# Editing an antibody Fv against a Chloroflexota WXG100 protein

The binder covers one face of a helix and a neighboring pair of strands on a WXG100 family type VII secretion target from Chloroflexota. VH initially sits over the helix's more polar end, while VL lies across small and hydrophobic residues farther along.

Target: MFVANPEFDPESRMALPPDEFIRMLAHDARALAALVTGWADLIDDGTSAQQWEIEGTEYTVSDAMRLMQDAANKLIAQLNVVTPYIEDYKRKHPNGGQ

Starting Fv: VH: QVQLQESGPGLVKPSETLSLTCTVSGGSISESGYSWGWIRQPPGKGLEWIGSIYSSGSIYYNPSLKSRVTISVDTSKNQFSLKMNSMTAADTAVYYCARLVDYYDPDEPESFWELFDYWGQGTLVTVSS VL: QSALTQPPSVSGAPGQRVAISCTGSSADTRVLKSVHWYQQLPRTAPKLLIYGSNKRASGVPDRFSGSQSGTSASLVITGLQPEDEADYFCQSLNVVLQALVFGTGTKVTVL

Co-folded model of the target and the binder:
Amino acid sequence: MFVANPEFDPESRMALPPDEFIRMLAHDARALAALVTGWADLIDDGTSAQQWEIEGTEYTVSDAMRLMQDAANKLIAQLNVVTPYIEDYKRKHPNGGQ
Amino acid sequence: QVQLQESGPGLVKPSETLSLTCTVSGGSISESGYSWGWIRQPPGKGLEWIGSIYSSGSIYYNPSLKSRVTISVDTSKNQFSLKMNSMTAADTAVYYCARLVDYYDPDEPESFWELFDYWGQGTLVTVSS
Amino acid sequence: QSALTQPPSVSGAPGQRVAISCTGSSADTRVLKSVHWYQQLPRTAPKLLIYGSNKRASGVPDRFSGSQSGTSASLVITGLQPEDEADYFCQSLNVVLQALVFGTGTKVTVL
Repeated sequence: MFVANPEFDPESRMALPPDEFIRMLAHDARALAALVTGWADLIDDGTSAQQWEIEGTEYTVSDAMRLMQDAANKLIAQLNVVTPYIEDYKRKHPNGGQ
Repeated sequence: QVQLQESGPGLVKPSETLSLTCTVSGGSISESGYSWGWIRQPPGKGLEWIGSIYSSGSIYYNPSLKSRVTISVDTSKNQFSLKMNSMTAADTAVYYCARLVDYYDPDEPESFWELFDYWGQGTLVTVSS
Repeated sequence: QSALTQPPSVSGAPGQRVAISCTGSSADTRVLKSVHWYQQLPRTAPKLLIYGSNKRASGVPDRFSGSQSGTSASLVITGLQPEDEADYFCQSLNVVLQALVFGTGTKVTVL
């Protein structure tokens, strides 16, 4: 699935300028949502076996559900950074920035 | 123009670790909006994505290689690197580094995908005793 | 194993039209997204040719066009020229694996 690298680092996101923060949030959210909808589409297919071979690896419904849950939790973690980012930006730019 | 150049040994012994470096010139490896990847091509065969490092600090690996691969970046040298452990003859290939770009077409909301717009020249790595 | 299958070769005389297909397997087709195309001239690195299924990269002649319908993508070369003799690869993103996937490759021969 994903490699053994750590999950995204909230502190590295906090350091980004606003346009990059928004770009990377949108990128990661789209990727995580696409994983969820991709598995959901495969499960919703009426072809009964509910097992798939993708790129040479076999997946069950249990595998798909776990992967969707992991992606949803990562998406929540990404979104939980938004409020701290905004508060940090406001503290550093008390006149709303320029 | 951004240019990428691979460097490293052309010969690696079986079971040893490959170490390659990609040097970026004509632009900064830290420039926002870009990510960096490694791709290989066995002689006379197709392309295989190895992994990529994104500006968010995320690193993605090809699942078939993930147990043996590490990608890293050195911003002070404008370089990113590949290490691949436990090399075998099947790993003999031309190794390319390339710049990964996100793109988005507002008229096609599902077209926000990743592609490689600039490639290095490639370096042949032979695994032989 | 690649999820994207291309014909191993196609050929045409100068001035003719050739088309290269890029097709996913039944399970993989619903998890692969927009297709990009690369040209690899002999003994050179691949070069981006078409992105987002149908958009030409900078400097690519308008005789190259791409399209995608459902599970299949196509690269078309009209007015085939000798310098078009190369290997062509499609590439997509597999969203359930979050992995970049290249097609099997097609050699275009100009007769």

All structures and outcomes are computed, and none has been checked by experiment. Numbering is sequential along each chain; binder residues are marked VH or VL, and unmarked residues are the target's. The starting Fv is the first lead.

## 1. VH Y54R

VH Y54R, in CDR-H2, scores level with the current lead. The tyrosine rests against H27; arginine keeps that contact, adds a hydrogen bond to it and reaches M24. Its long side chain appears to be an even substitute for the ring, and the edit is not kept.

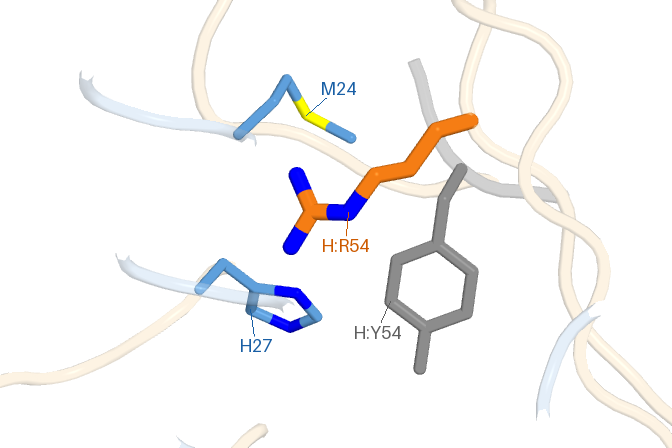
VH Y54R beside M24 and H27, with the old side chain in gray, the new one in orange and target residues in blue. These views use one predicted model apiece and draw its polar contacts as dashes; the description keeps to bonds found in a majority of the models.

## 2. VL V95I, V96N and Q98P

Together, the CDR-L3 edits VL V95I, V96N and Q98P are computed to be strongly unfavorable. Originally VL V95 meets A34, VL V96 covers G38 and W39, and VL Q98 contacts F2 and L35 and hydrogen-bonds to the A31 backbone. The edited Fv cannot be placed reliably, so its contacts are unknown. Asparagine may suit the nonpolar patch poorly, and proline may distort the loop.

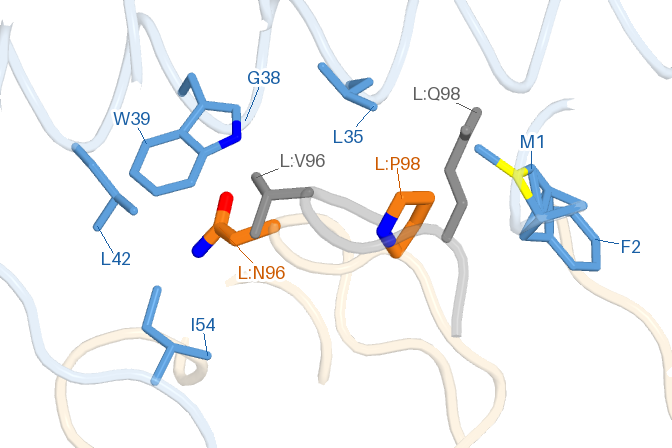
VL Q98P and V96N with target residues including F2, L35, G38 and W39.

## 3. VH G33D

The computed effect of VH G33D, in CDR-H1, is neutral. Glycine only grazes E20 and R23, whereas aspartate forms a salt bridge with R23. The cost of shedding water may offset the charge pairing, and the lead stands.

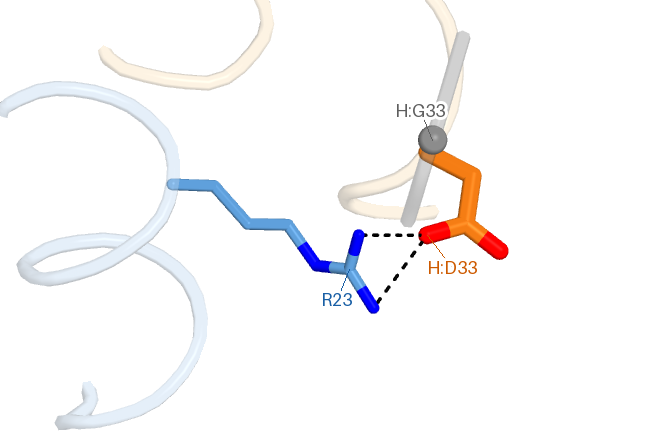
VH G33D near R23, with the old binder superposed on the new pose.

## 4. VH S32G, VH I59T and VL R30K

The design combining VH S32G (CDR-H1), VH I59T (CDR-H2) and VL R30K (CDR-L1) scores above the current lead. Glycine gives up the serine's hydrogen bond to E20, and threonine brushes N5 where isoleucine had no stable contact. Lysine stays against L42 and D45 but lacks arginine's salt bridge to D45.

The Fv repositions: VH Y60 now lies on H27 and hydrogen-bonds to D28, VL Q98 settles against A31, and VL L97 leaves Y59. The new fit may explain the gain, though no single edit can be credited. All three are carried forward.

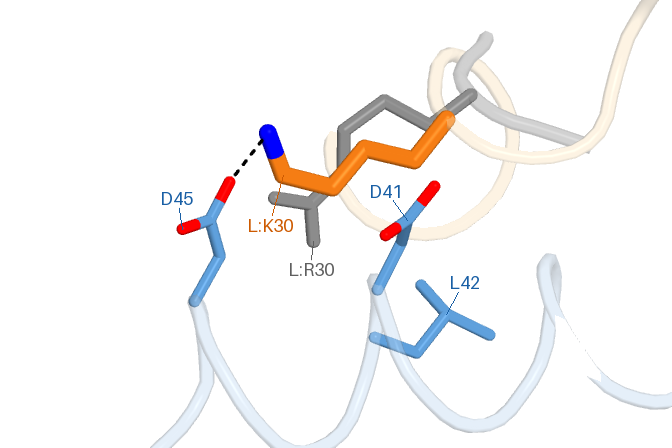
VL R30K beside D41, L42 and D45.

## 5. VL V31A

VL V31A, in CDR-L1, leaves the score essentially unchanged. Valine touches G38 and L42, while the shorter alanine makes no lasting contact. This packing seems to contribute little, and the lead retains valine.

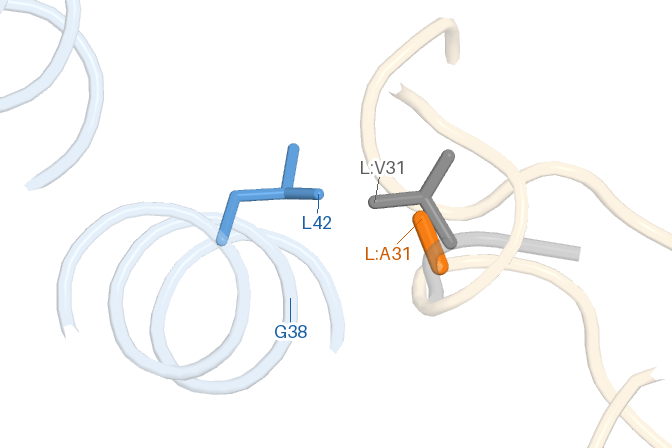
VL V31A near G38 and L42.

## 6. VH Y54G, VL V96L and VL L97D

With VH Y54G and the CDR-L3 edits VL V96L and L97D, the design scores far below the current lead. Glycine loses the ring's contacts with M24 and H27, while VL L96 still covers G38 and W39. VL D97 replaces packing against I54 and E55 with a negative charge close to E55. The Fv moves, bringing CDR-H3 against H27. Charge repulsion and the missing ring are both plausible causes of the drop.

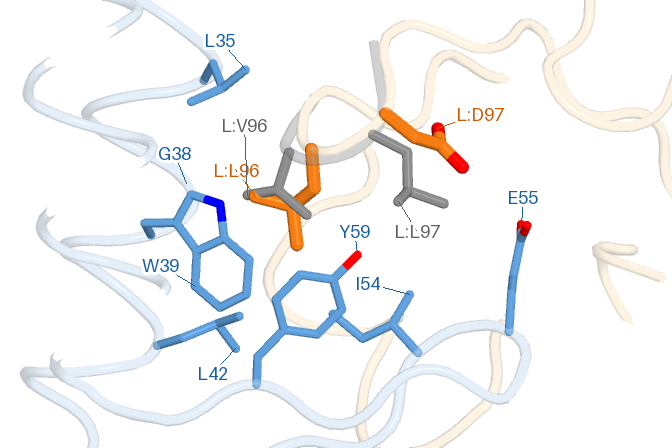
VL V96L and L97D among target residues including G38, W39, I54 and E55.

## 7. VH Y60H, VH F112T and VL V31H

VH Y60H (CDR-H2), VH F112T (CDR-H3) and VL V31H are jointly computed to be unfavorable. VH H60 loses the tyrosine's packing on H27 and hydrogen bond to D28, and only skims N5. Threonine scarcely reaches R30, where phenylalanine rested, and VL H31 trades G38 and L42 for D41. VH Y54 also leaves H27. Reduced aromatic coverage of the helix may be responsible.

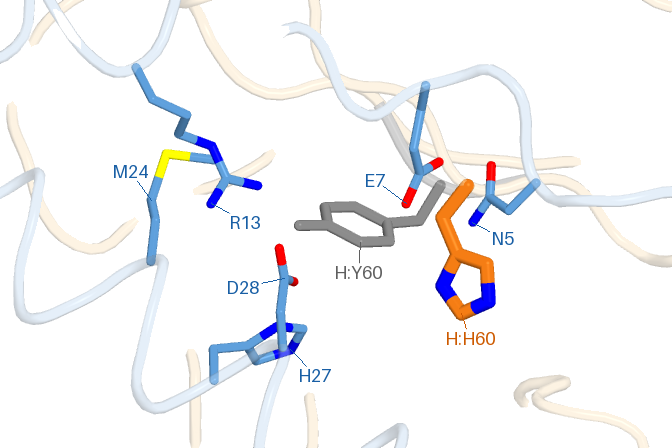
VH Y60H with target residues including N5, H27 and D28.

## 8. VL L97W

VL L97W scores on a par with the current lead. Leucine contacts I54 and E55; tryptophan contacts E55 and Y59, as VL V96 picks up I54 and VH Y60 reaches P6. The strands apparently accept either hydrophobic side chain, and leucine stays.

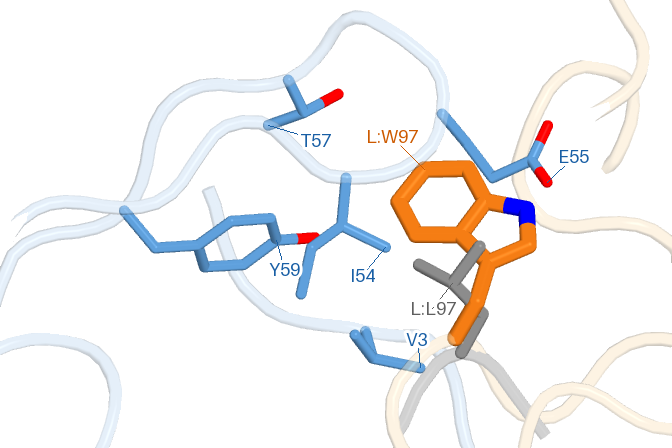
VL L97W beside target residues including I54, E55 and Y59.

## 9. VH S30V

No appreciable change is computed for VH S30V in CDR-H1. Serine is marginally in contact with E20, and valine has no consistent partner, as expected of a peripheral position. The edit is set aside.

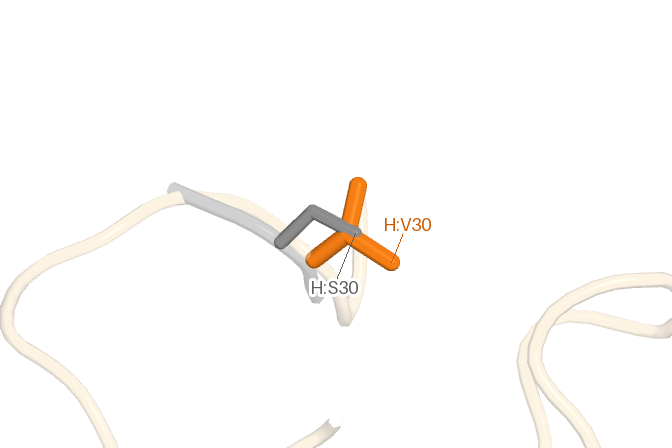
VH S30V, with no target residue close enough to be drawn.

## 10. VL N94I

VL N94I, in CDR-L3, is computed to be favorable. Asparagine hardly reaches I54, but isoleucine lies against both I54 and E55, probably burying more nonpolar surface. As the Fv adjusts, VH S58 hydrogen-bonds to R13 and the VL V96 backbone to W39. The gain comes despite VH K66 approaching the like-charged K74, VL V31 leaving G38 and VL L97 leaving E55. This design becomes the current lead.

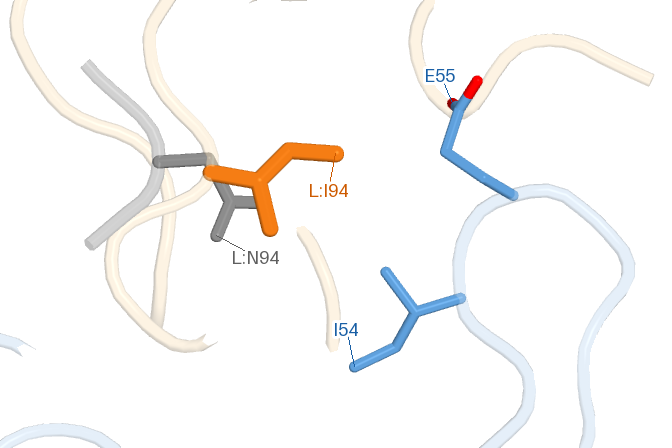
VL N94I beside I54 and E55.

## 11. VH F112L

VH F112L scores about the same as the current lead. Leucine rests against R30 as phenylalanine does, suggesting that nonpolar bulk suffices here. The edit is not adopted.

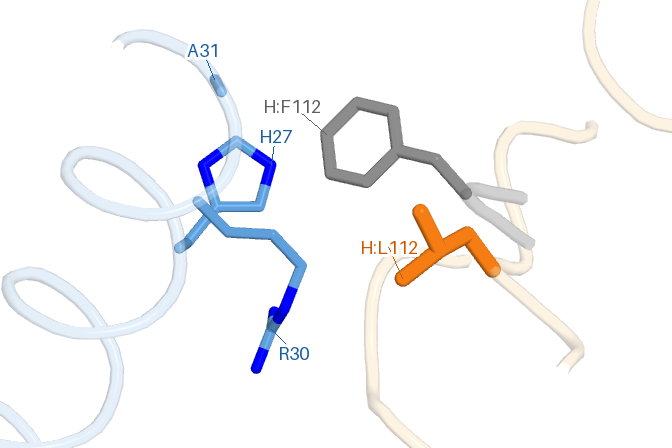
VH F112L near H27, R30 and A31.

## 12. VL Q98L

The design with VL Q98L scores far above the current lead. Glutamine contacts A31 and L35 and hydrogen-bonds to the A31 backbone. Leucine forfeits that bond but nestles among N5, A31, L32 and L35, with its backbone hydrogen-bonded to N5.

CDR-H2 also engages the target's N-terminal loop: VH G57 pairs backbone to backbone with D9, VH Y60 meets N5, and the VH Y61 backbone bonds to N5. Leucine likely suits the hydrophobic helix face better than an amide and may help seat this loop. The edit is carried forward.

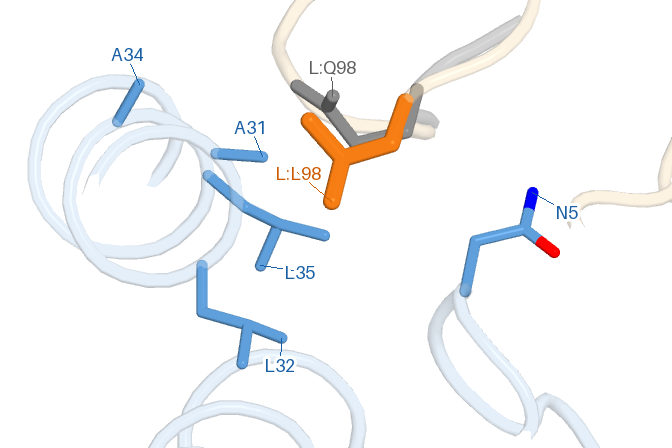
VL Q98L among N5, A31, L32, A34 and L35.

## 13. VH T59I, VH Y61F and VL T29Y

The combination of VH T59I and Y61F (CDR-H2) with VL T29Y (CDR-L1) is computed to be neutral. VH I59 preserves the backbone pairing with E7, and VH F61 keeps both the backbone bond to N5 and the packing against E7. Main-chain bonding probably explains this tolerance. VL Y29 lies on E53 and I54, which threonine only grazed, without net benefit. The lead is unchanged.

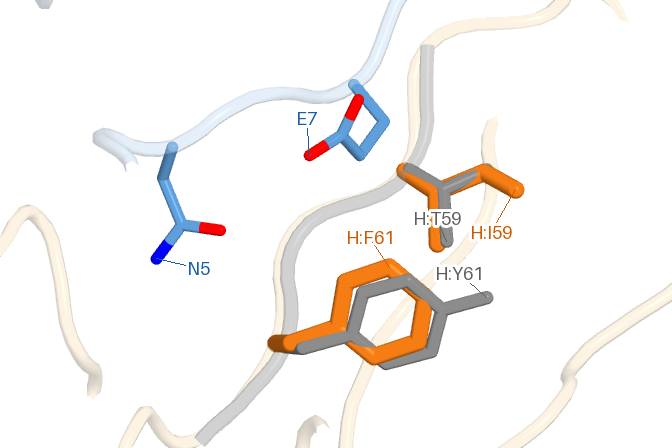
VH T59I and Y61F alongside N5 and E7.

## 14. VH G33Y, VH Y61Q and VL K30Y

VH G33Y, VH Y61Q and VL K30Y together score far below the current lead. VH Y33 hydrogen-bonds to D19 and R23, where glycine made only faint contact with R23. However, VH Q61 loses N5 and E7, and VL Y30 moves to I54, abandoning L42 and the lysine's salt bridge to D41. The Fv is displaced, and CDR-H2 also loses its bonds to E7, D9 and R13. That disruption likely outweighs the new contacts, although the edit responsible is not isolated.

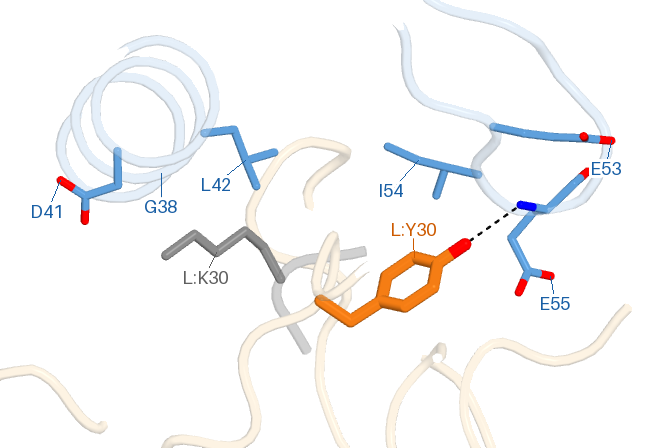
VL K30Y with target residues including D41, L42 and I54.

## 15. VH F112E, VL D28N and VL L98T

A strongly unfavorable result is computed for VH F112E, VL D28N (CDR-L1) and VL L98T combined. Glutamate loses the ring's contacts with H27 and R30, forming no stable salt bridge, and asparagine slips from W52 to the fringe of I54. Threonine contacts A4 in place of N5, A31, L32 and L35. CDR-H2 loses its backbone bonds to N5 and D9, though VH Y60 gains contacts on the helix. This largely undoes the interactions from design 12, implicating VL L98T without excluding the other edits.

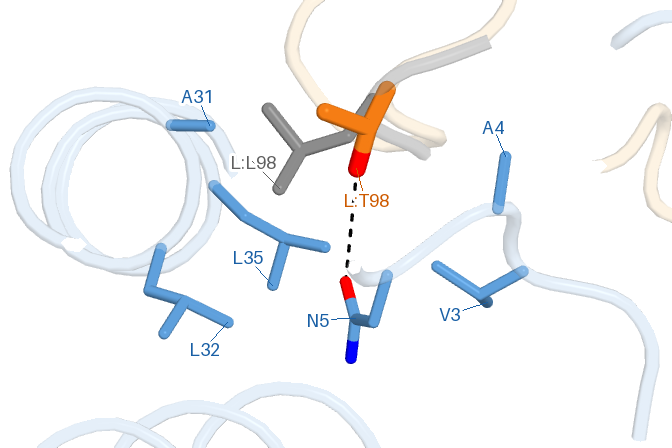
VL L98T with target residues including A4, N5, A31, L32 and L35.

## What the predictions favor

Design 12 is best overall, scoring far above the start with a confidently predicted interface. It carries VH S32G and I59T and VL R30K, N94I and Q98L.

Final Fv: VH: QVQLQESGPGLVKPSETLSLTCTVSGGSISEGGYSWGWIRQPPGKGLEWIGSIYSSGSTYYNPSLKSRVTISVDTSKNQFSLKMNSMTAADTAVYYCARLVDYYDPDEPESFWELFDYWGQGTLVTVSS VL: QSALTQPPSVSGAPGQRVAISCTGSSADTKVLKSVHWYQQLPRTAPKLLIYGSNKRASGVPDRFSGSQSGTSASLVITGLQPEDEADYFCQSLIVVLLALVFGTGTKVTVL

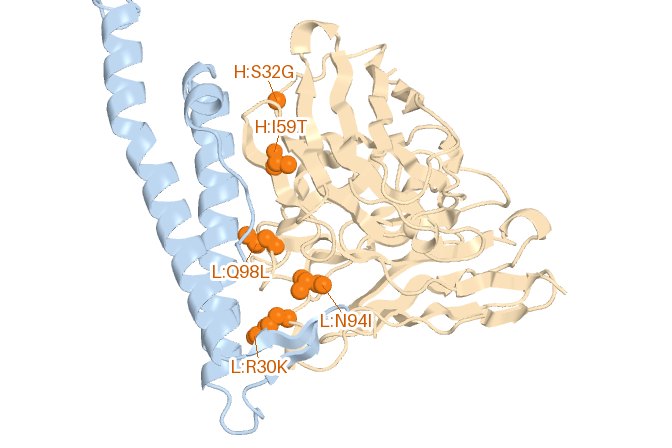
The final complex, with the target in pale blue, the binder in pale orange and side chains that differ from the start as orange spheres.

The predictions favor a hydrophobic CDR-L3. The clearest evidence supports leucine at VL 98 against A31, L32 and L35, and isoleucine at VL 94 against I54. Valines at VL 95 and 96 cover A34, G38 and W39, while VL 97 accepts leucine or tryptophan.

In the modelled complex, the CDR-H2 backbone bonds to N5, E7 and D9, and VH Y60 covers H27 and bonds to D28. Large side chains suit VH 54 (tyrosine or arginine) and VH 112 (phenylalanine or leucine), and VL K30 pairs with D41. Added contacts at VH 33 or VL 29 bring no evident gain.

The features to avoid come from combined edits and are less certain: negative charge facing E55, asparagine or proline on the hydrophobic helix face, small or polar replacements for VL L98 and VH F112, and changes that pull CDR-H2 away from H27 or the N-terminal loop.